# Minibinder substitutions against an Octadecabacter YdhG-like domain-containing protein

Target sequence: MDETVKSTIIETVVARAKDLRPSIHIGSKYGGTIFVTDPEFPDSVSLVGGVYGYKDYVSVEFSKGAGFDDPNGLLAGKGKARRHVKLHSLGDIDAMNVAGFLSQAFA

Starting minibinder, 90 residues: MSIEEKIKKSNEKKLKELEKVLKEAIEKTDDDDQAKKILKEMLDEAKSLRKKGKIDDIEVSDLIEDVLDFFDVTKDDKGVKLVEKIKKIN

Here is the predicted structure of the unmutated complex.
Amino acid sequence: MDETVKSTIIETVVARAKDLRPSIHIGSKYGGTIFVTDPEFPDSVSLVGGVYGYKDYVSVEFSKGAGFDDPNGLLAGKGKARRHVKLHSLGDIDAMNVAGFLSQAFA
Amino acid sequence: MSIEEKIKKSNEKKLKELEKVLKEAIEKTDDDDQAKKILKEMLDEAKSLRKKGKIDDIEVSDLIEDVLDFFDVTKDDKGVKLVEKIKKIN
């Protein structure tokens, strides 16, 4: 994936997260951007999602995504609670319902 | 041995096995792949948790799930199977 496109996807996702919850804390973990509801609490409680730039896609990950309303089956993942979507283009931000899942992560 | 000592030894063993899995994955990952940076940070976290005087069950469980999710995202079925085996260590 072109590095400029990847950076634009990441920046767009972060901007939408801030629009959905202006109080969300933005941190760093594993070379990616994480969304933290309250940095005074452990990650097990307050880390609700993250954005990670891989070689060929951007992964948006949701700590409790297994409990989300996902009628179109867009979320992937085999873990107990964690789910993700993969973005291969700017158009995938909307196509993979990123804002809808972020809204549920921040609820 | 007390229940607390058994849990601590189990978590230490889980972390040691997780470090081995992560080291092998790092070796096989291209240097220009962002995945290698993620793997290195997870390895560093495993080492840090193991060096703590008190190893928290929640922190160990969370790291194991982070590694499992990484292998799931990157479609590494062998990695998924190895981590699932680590979760079952007593």
């Amino acid at each position: 994936m072109d590095e400029t496109v990847k950076s634009t996807i990441i920046e767009t996702v972060v901007a939408r997260a801030k629009d959905l919850r202006p109080s969300i804390h933005i941190g760093s973990k594993y070379g990616g951007t994480i969304f933290v509801t309250d940095p005074e609490f452990p990650d097990s409680v307050s880390l609700v999602g993250g954005v990670y730039g891989y070689k060929d896609y951007v992964s948006v990950e949701f700590s409790k995504g297994a409990g989300f309303d996902d009628p179109n089956g867009l979320l992937a993942g085999k873990g107990k609670a964690r789910r993700h979507v993969k973005l291969h283009s700017l158009g995938d931000i909307d196509a993979m319902n990123v804002a809808g899942f972020l809204s549920q992560a921040f609820a | 041995m007390s229940i607390e000592e058994k849990i601590k030894k189990s978590n230490e063993k889980k972390l040691k096995e997780l470090e081995k899995v992560l080291k092998e994955a790092i070796e096989k990952t291209d240097d220009d792949d962002q995945a290698k940076k993620i793997l290195k940070e997870m390895l560093d976290e495993a080492k840090s948790l193991r060096k703590k005087g008190k190893i928290d069950d929640i922190e160990v469980s969370d790291l194991i799930e982070d590694v499992l999710d990484f292998f799931d995202v990157t479609k590494d079925d062998k990695g998924v199977k190895l981590v699932e085996k680590i979760k079952k260590i007593n």

The site lay mainly on the target's strands and loops, with tyrosines Y30, Y52, Y54 and Y57 among the basic residues K29, K55, K78, R82 and K86. The starting binder faced it with helices 2 and 3. All structures and effects here came from computational prediction, and real binding may differ. Each mutant was compared with the template, the best design up to that point.

Mutant 1. T74W replaced a helix 3 threonine that rested against target Y54. There was reason to expect weaker binding. The tryptophan only grazed target Y54 and Y57, suggesting that its large ring could not settle where threonine had fitted.

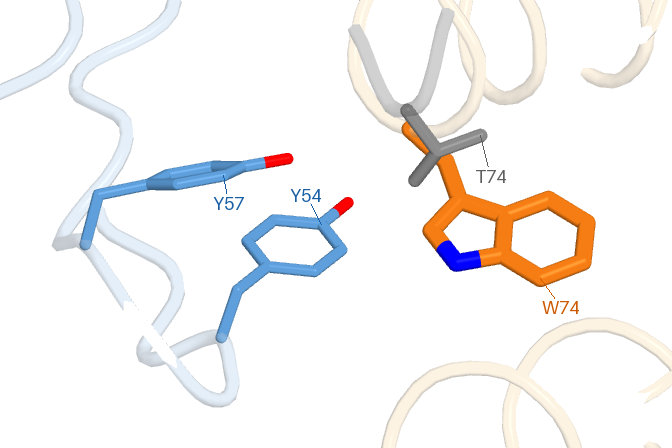
T74W near target Y54 and Y57, with the old side chain gray, the new one orange and target residues blue. Here and below, any dashes link polar atoms that lie close in one sampled model; the text goes by what most predictions agree on, which may be fewer bonds.

Mutant 2. D72G removed a helix 3 side chain that lay against target G77 and K78 and hydrogen-bonded to the K78 backbone. Binding-wise, the mutant was predicted to be severely impaired. No reliable complex emerged. Glycine cannot supply that side-chain bond and may also have loosened the helix.

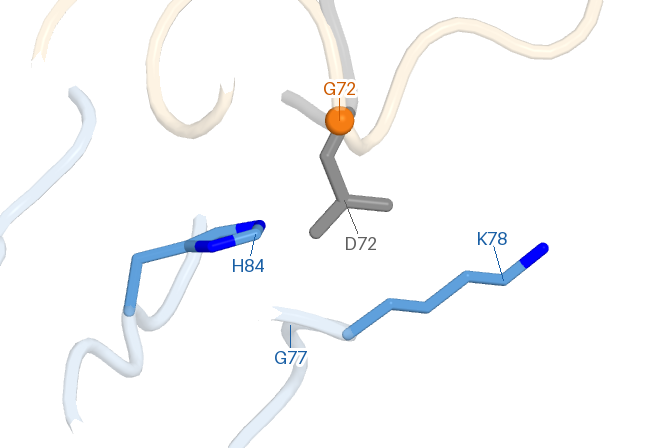
D72G with target G77, K78 and H84.

Mutant 3. E41I replaced a helix 2 glutamate that touched target Y30 and hydrogen-bonded to the backbone of Y30 and G31. Predicted binding improved, and the mutant became the template. Isoleucine kept only the packing on Y30. Elsewhere, binder D31 gained a salt bridge to target K55 and binder D32 met Y54, while binder E45 lost its hydrogen bond to Y30 and T74 left Y54. The shorter side chain may have let the binder settle differently.

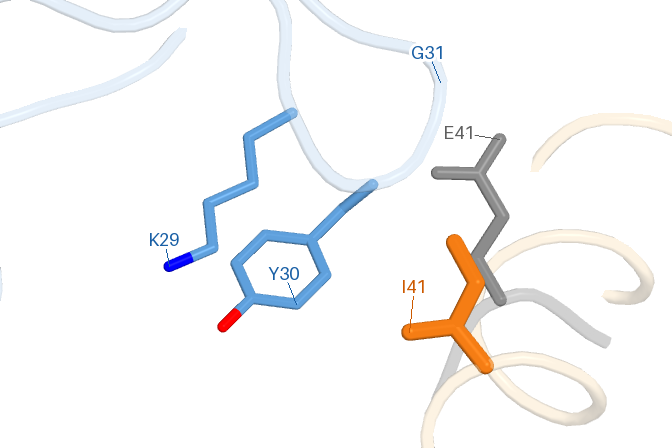
E41I beside target K29, Y30 and G31.

Mutant 4. V73A trimmed a helix 3 valine that contacted target Y54 and H84 and whose backbone hydrogen-bonded to K86. Once it was introduced, the design became a far weaker binder in the model. Its placement was uncertain. Alanine has the same backbone, so the missing nonpolar bulk was the likely cause.

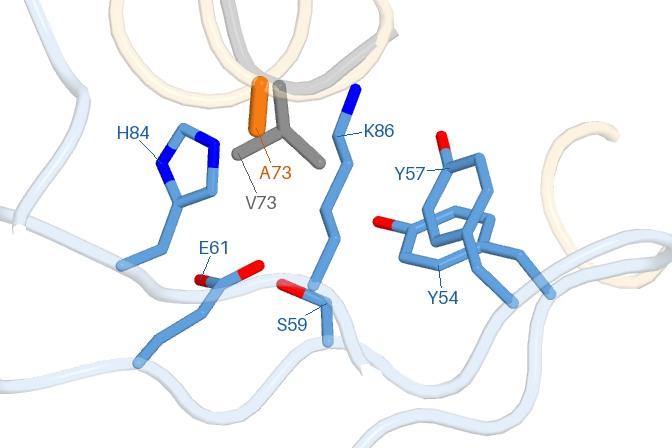
V73A with target Y54, Y57, H84 and K86.

Mutant 5. E65K reversed the charge of a helix 3 residue that had no lasting contact with the target. Incorporating it was predicted to reduce affinity sharply. The model found no dependable binding position. Direct contacts did not explain this, but nearby target K80 and R82 may have attracted glutamate and repelled lysine.

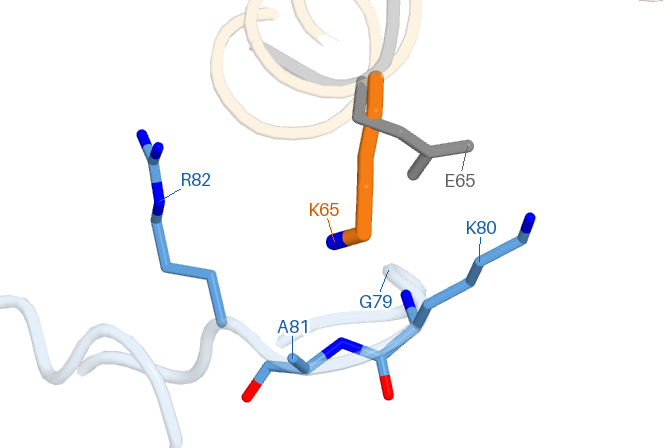
E65K and the target stretch from G79 to R82.

Mutant 6. K87M replaced a helix 4 lysine that made no consistent target contact. There was reason to expect binding that was neither stronger nor weaker, and the template was kept. Methionine also stayed clear of the target, although binder V73 picked up a contact with target Y57. Position 87 appeared to lie outside the interface.

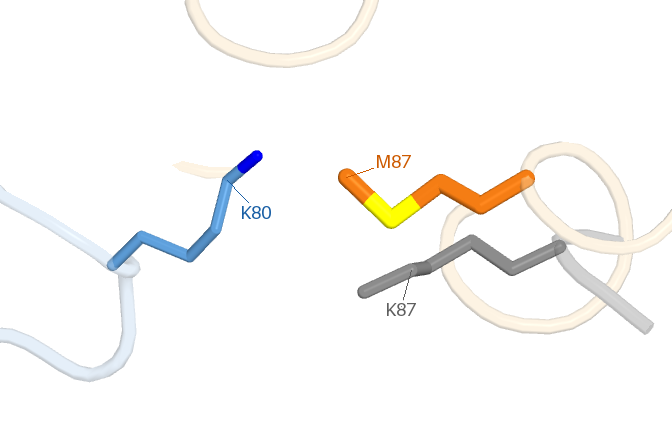
K87M with target K80.

Mutant 7. D32Q changed a binder loop aspartate that nestled against target Y54 and K55 and hydrogen-bonded to the K55 backbone. The mutant's computed binding was badly impaired. It could not be placed with confidence. Glutamine is longer and neutral, and either difference may have spoiled the fit.

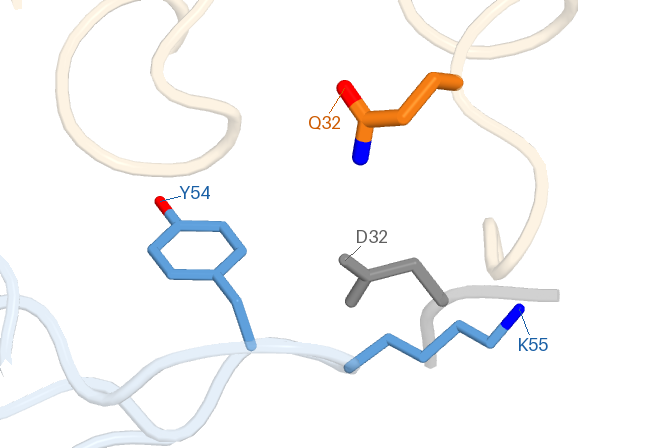
D32Q beside target Y54 and K55.

Mutant 8. A35R enlarged a helix 2 alanine that sat against target Y54. Binding was predicted to deteriorate greatly. No trustworthy arrangement was found. Arginine probably lacked room against the ring, and it also brought positive charge to a basic surface.

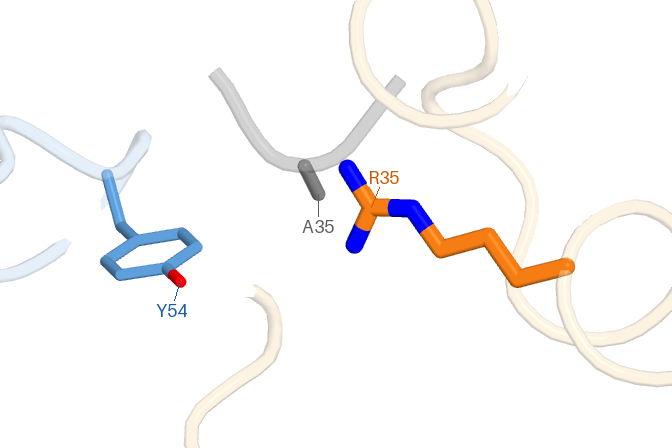
A35R beside target Y54.

Mutant 9. D32T put threonine in place of the loop aspartate that held target Y54 and K55. With this substitution, the design was expected to be a much weaker binder. The binder shifted, and threonine made no stable target contact. Binder D31 lost its packing and salt bridge with K55, and Q34 left Y54. A small polar side chain was apparently not enough to anchor the loop.

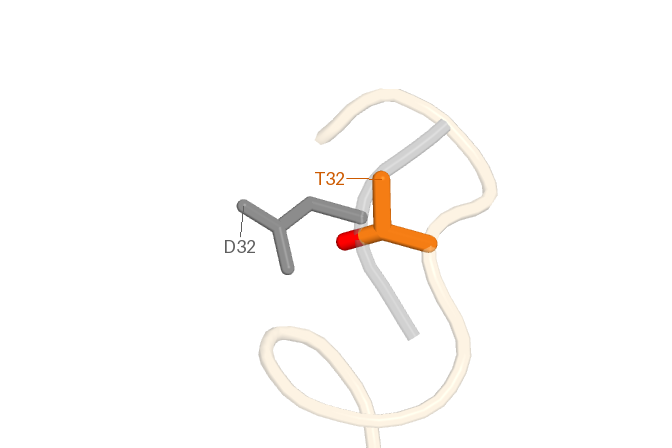
Close-up of the binder substitution D32T.

Mutant 10. D32K placed a positive charge at the same position, where aspartate met target Y54 and K55. Incorporating it cut predicted affinity steeply. No well-defined complex formed. Repulsion from K55 may have contributed, but the neutral replacements also fared badly, which pointed to a need for aspartate's particular shape and charge.

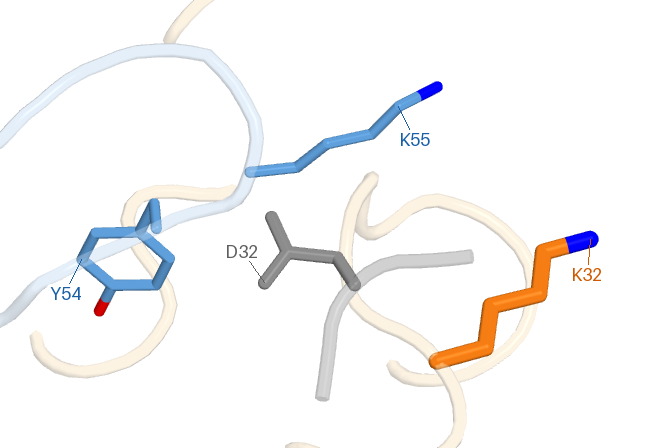
D32K beside target Y54 and K55.

Mutant 11. D69Y replaced a helix 3 aspartate that lay against target R82 and formed a salt bridge with it. There was reason to expect far weaker binding. The binder's position became uncertain. Tyrosine could not preserve the charge pair, and its ring may have crowded the site.

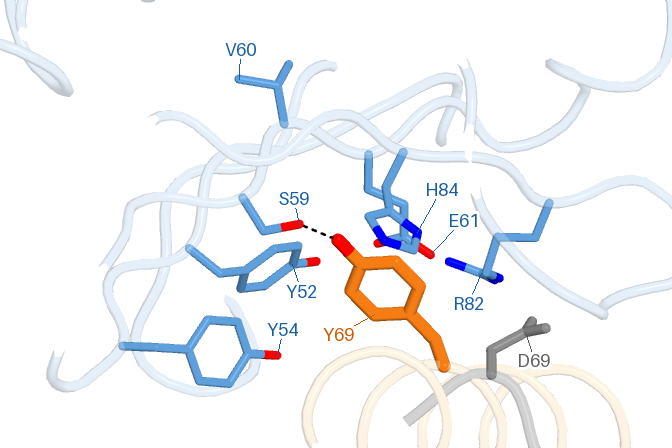
D69Y with target Y52, Y54, E61, R82 and H84.

Mutant 12. D31G removed a binder loop side chain that touched target K55 and was salt-bridged to it. Binding-wise, the mutant was essentially unchanged in the prediction, and the substitution was not carried forward. Glycine only brushed K55. The salt bridge seemed dispensable, perhaps because exposed charges are also well satisfied by water.

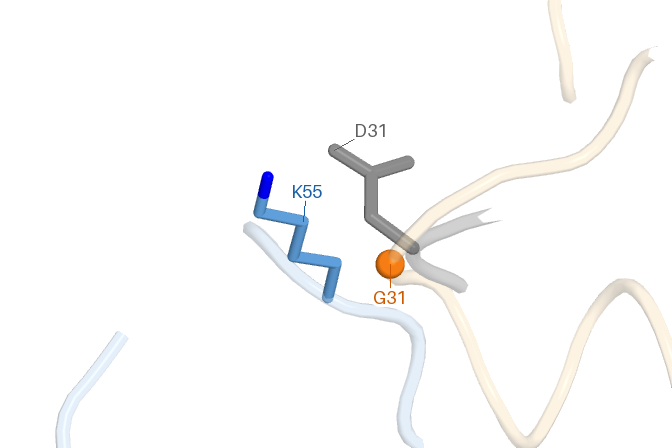
D31G beside target K55.

Mutant 13. E65R put arginine at the helix 3 position where glutamate had no persistent target contact. Modelled binding deteriorated markedly. As with lysine, no credible placement resulted, consistent with positive charge being unwelcome near the target's basic loop.

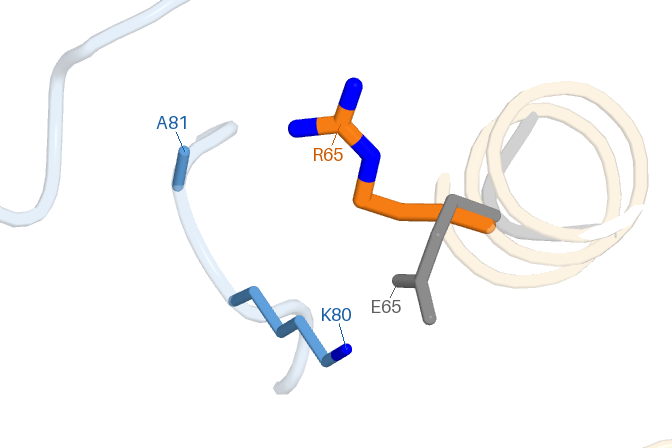
E65R with target K80 and A81.

Mutant 14. Q34T shortened a helix 2 glutamine that hydrogen-bonded to the target Y30 backbone and lay across Y52, G53 and Y54. Once it was introduced, the design was predicted to be a far weaker binder. It docked differently, with T34 touching target Y52 and E61 and hydrogen-bonding to Y54 and E61. Threonine was probably too short to bridge the original site, and the new bonds did not appear to compensate.

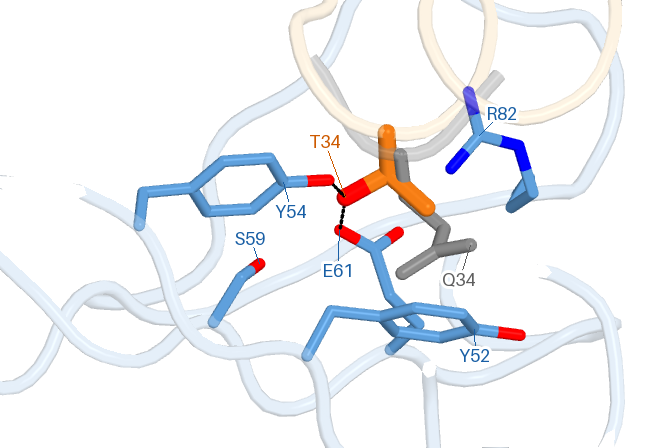
Q34T with target Y52, Y54, S59, E61 and R82.

Mutant 15. I41D replaced the helix 2 isoleucine that leaned on target Y30. Incorporating it boosted predicted affinity greatly, and the mutant became the template. Aspartate still packed against Y30. Binder K37 gained contact with that tyrosine, E45 recovered its hydrogen bond to it, and T74 returned to target Y54. Charge alone could not explain the gain, since isoleucine had outperformed glutamate. A shorter side chain may have fitted better, with negative charge an added benefit near target K29.

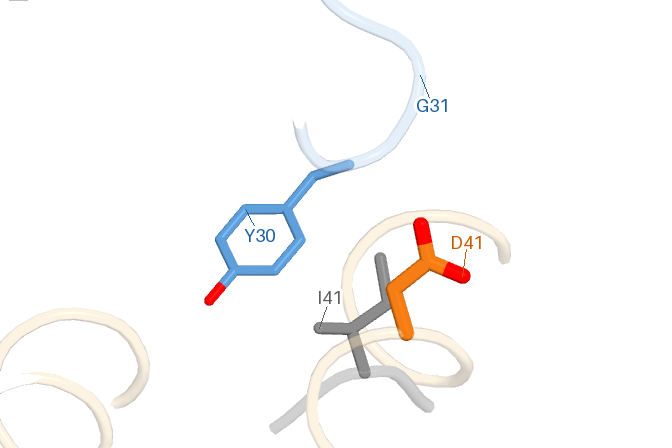
I41D beside target Y30 and G31.

Mutant 16. E65A removed the helix 3 carboxylate, which in this template lightly touched target R82. There was reason to expect much weaker binding. Alanine had no regular target contact. Binder Q34 gained a hydrogen bond to the target G31 backbone, but D31 left K55, and D32 lost its Y54 packing and its bond to the K55 backbone. Since alanine, lysine and arginine all did poorly, the negative charge itself probably mattered.

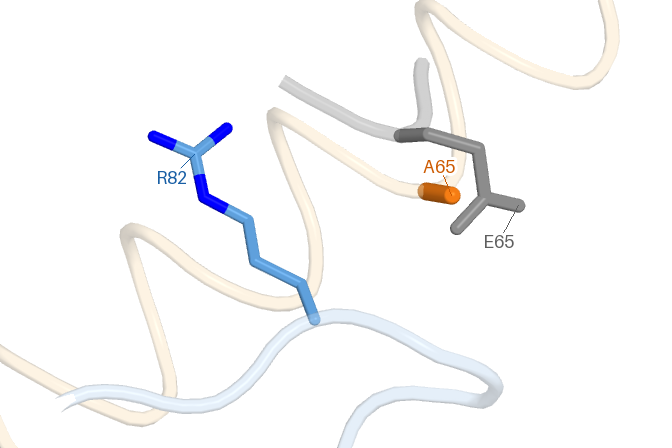
E65A with target R82.

The best design was mutant 15, which differed from the start only by E41D, reached by way of isoleucine. Its interface was modelled with confidence, and its predicted binding was far better than that of the starting design.

Final sequence: MSIEEKIKKSNEKKLKELEKVLKEAIEKTDDDDQAKKILKDMLDEAKSLRKKGKIDDIEVSDLIEDVLDFFDVTKDDKGVKLVEKIKKIN

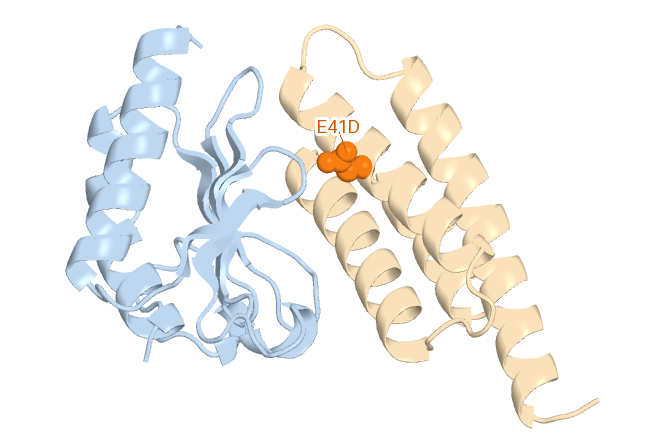
The whole final complex, with the target pale blue, the binder pale orange and the side chain that differs from the start as orange spheres.

Overall, the predictions favored an acidic binder face fitted closely around target Y30 and Y54. At Y30, aspartate was the best residue tried at binder position 41. Binder K37, I38, M42, E45 and D66 also met this tyrosine, and D66 paired with target K29 and R82, though these positions were never varied. Around Y54, the model preferred small A35 and T74, the nonpolar bulk of V73, and Q34 with its reach to the Y30 backbone. Along the basic parts of the site, it favored binder D32 at target K55, D72 at the K78 backbone, and E65 and D69 near R82. Binder positions 31 and 87 tolerated the substitutions tried. The predictions argued against removing or reversing the charge at 32, 65, 69 or 72, putting large side chains at 35 or 74, and shortening 34 or 73.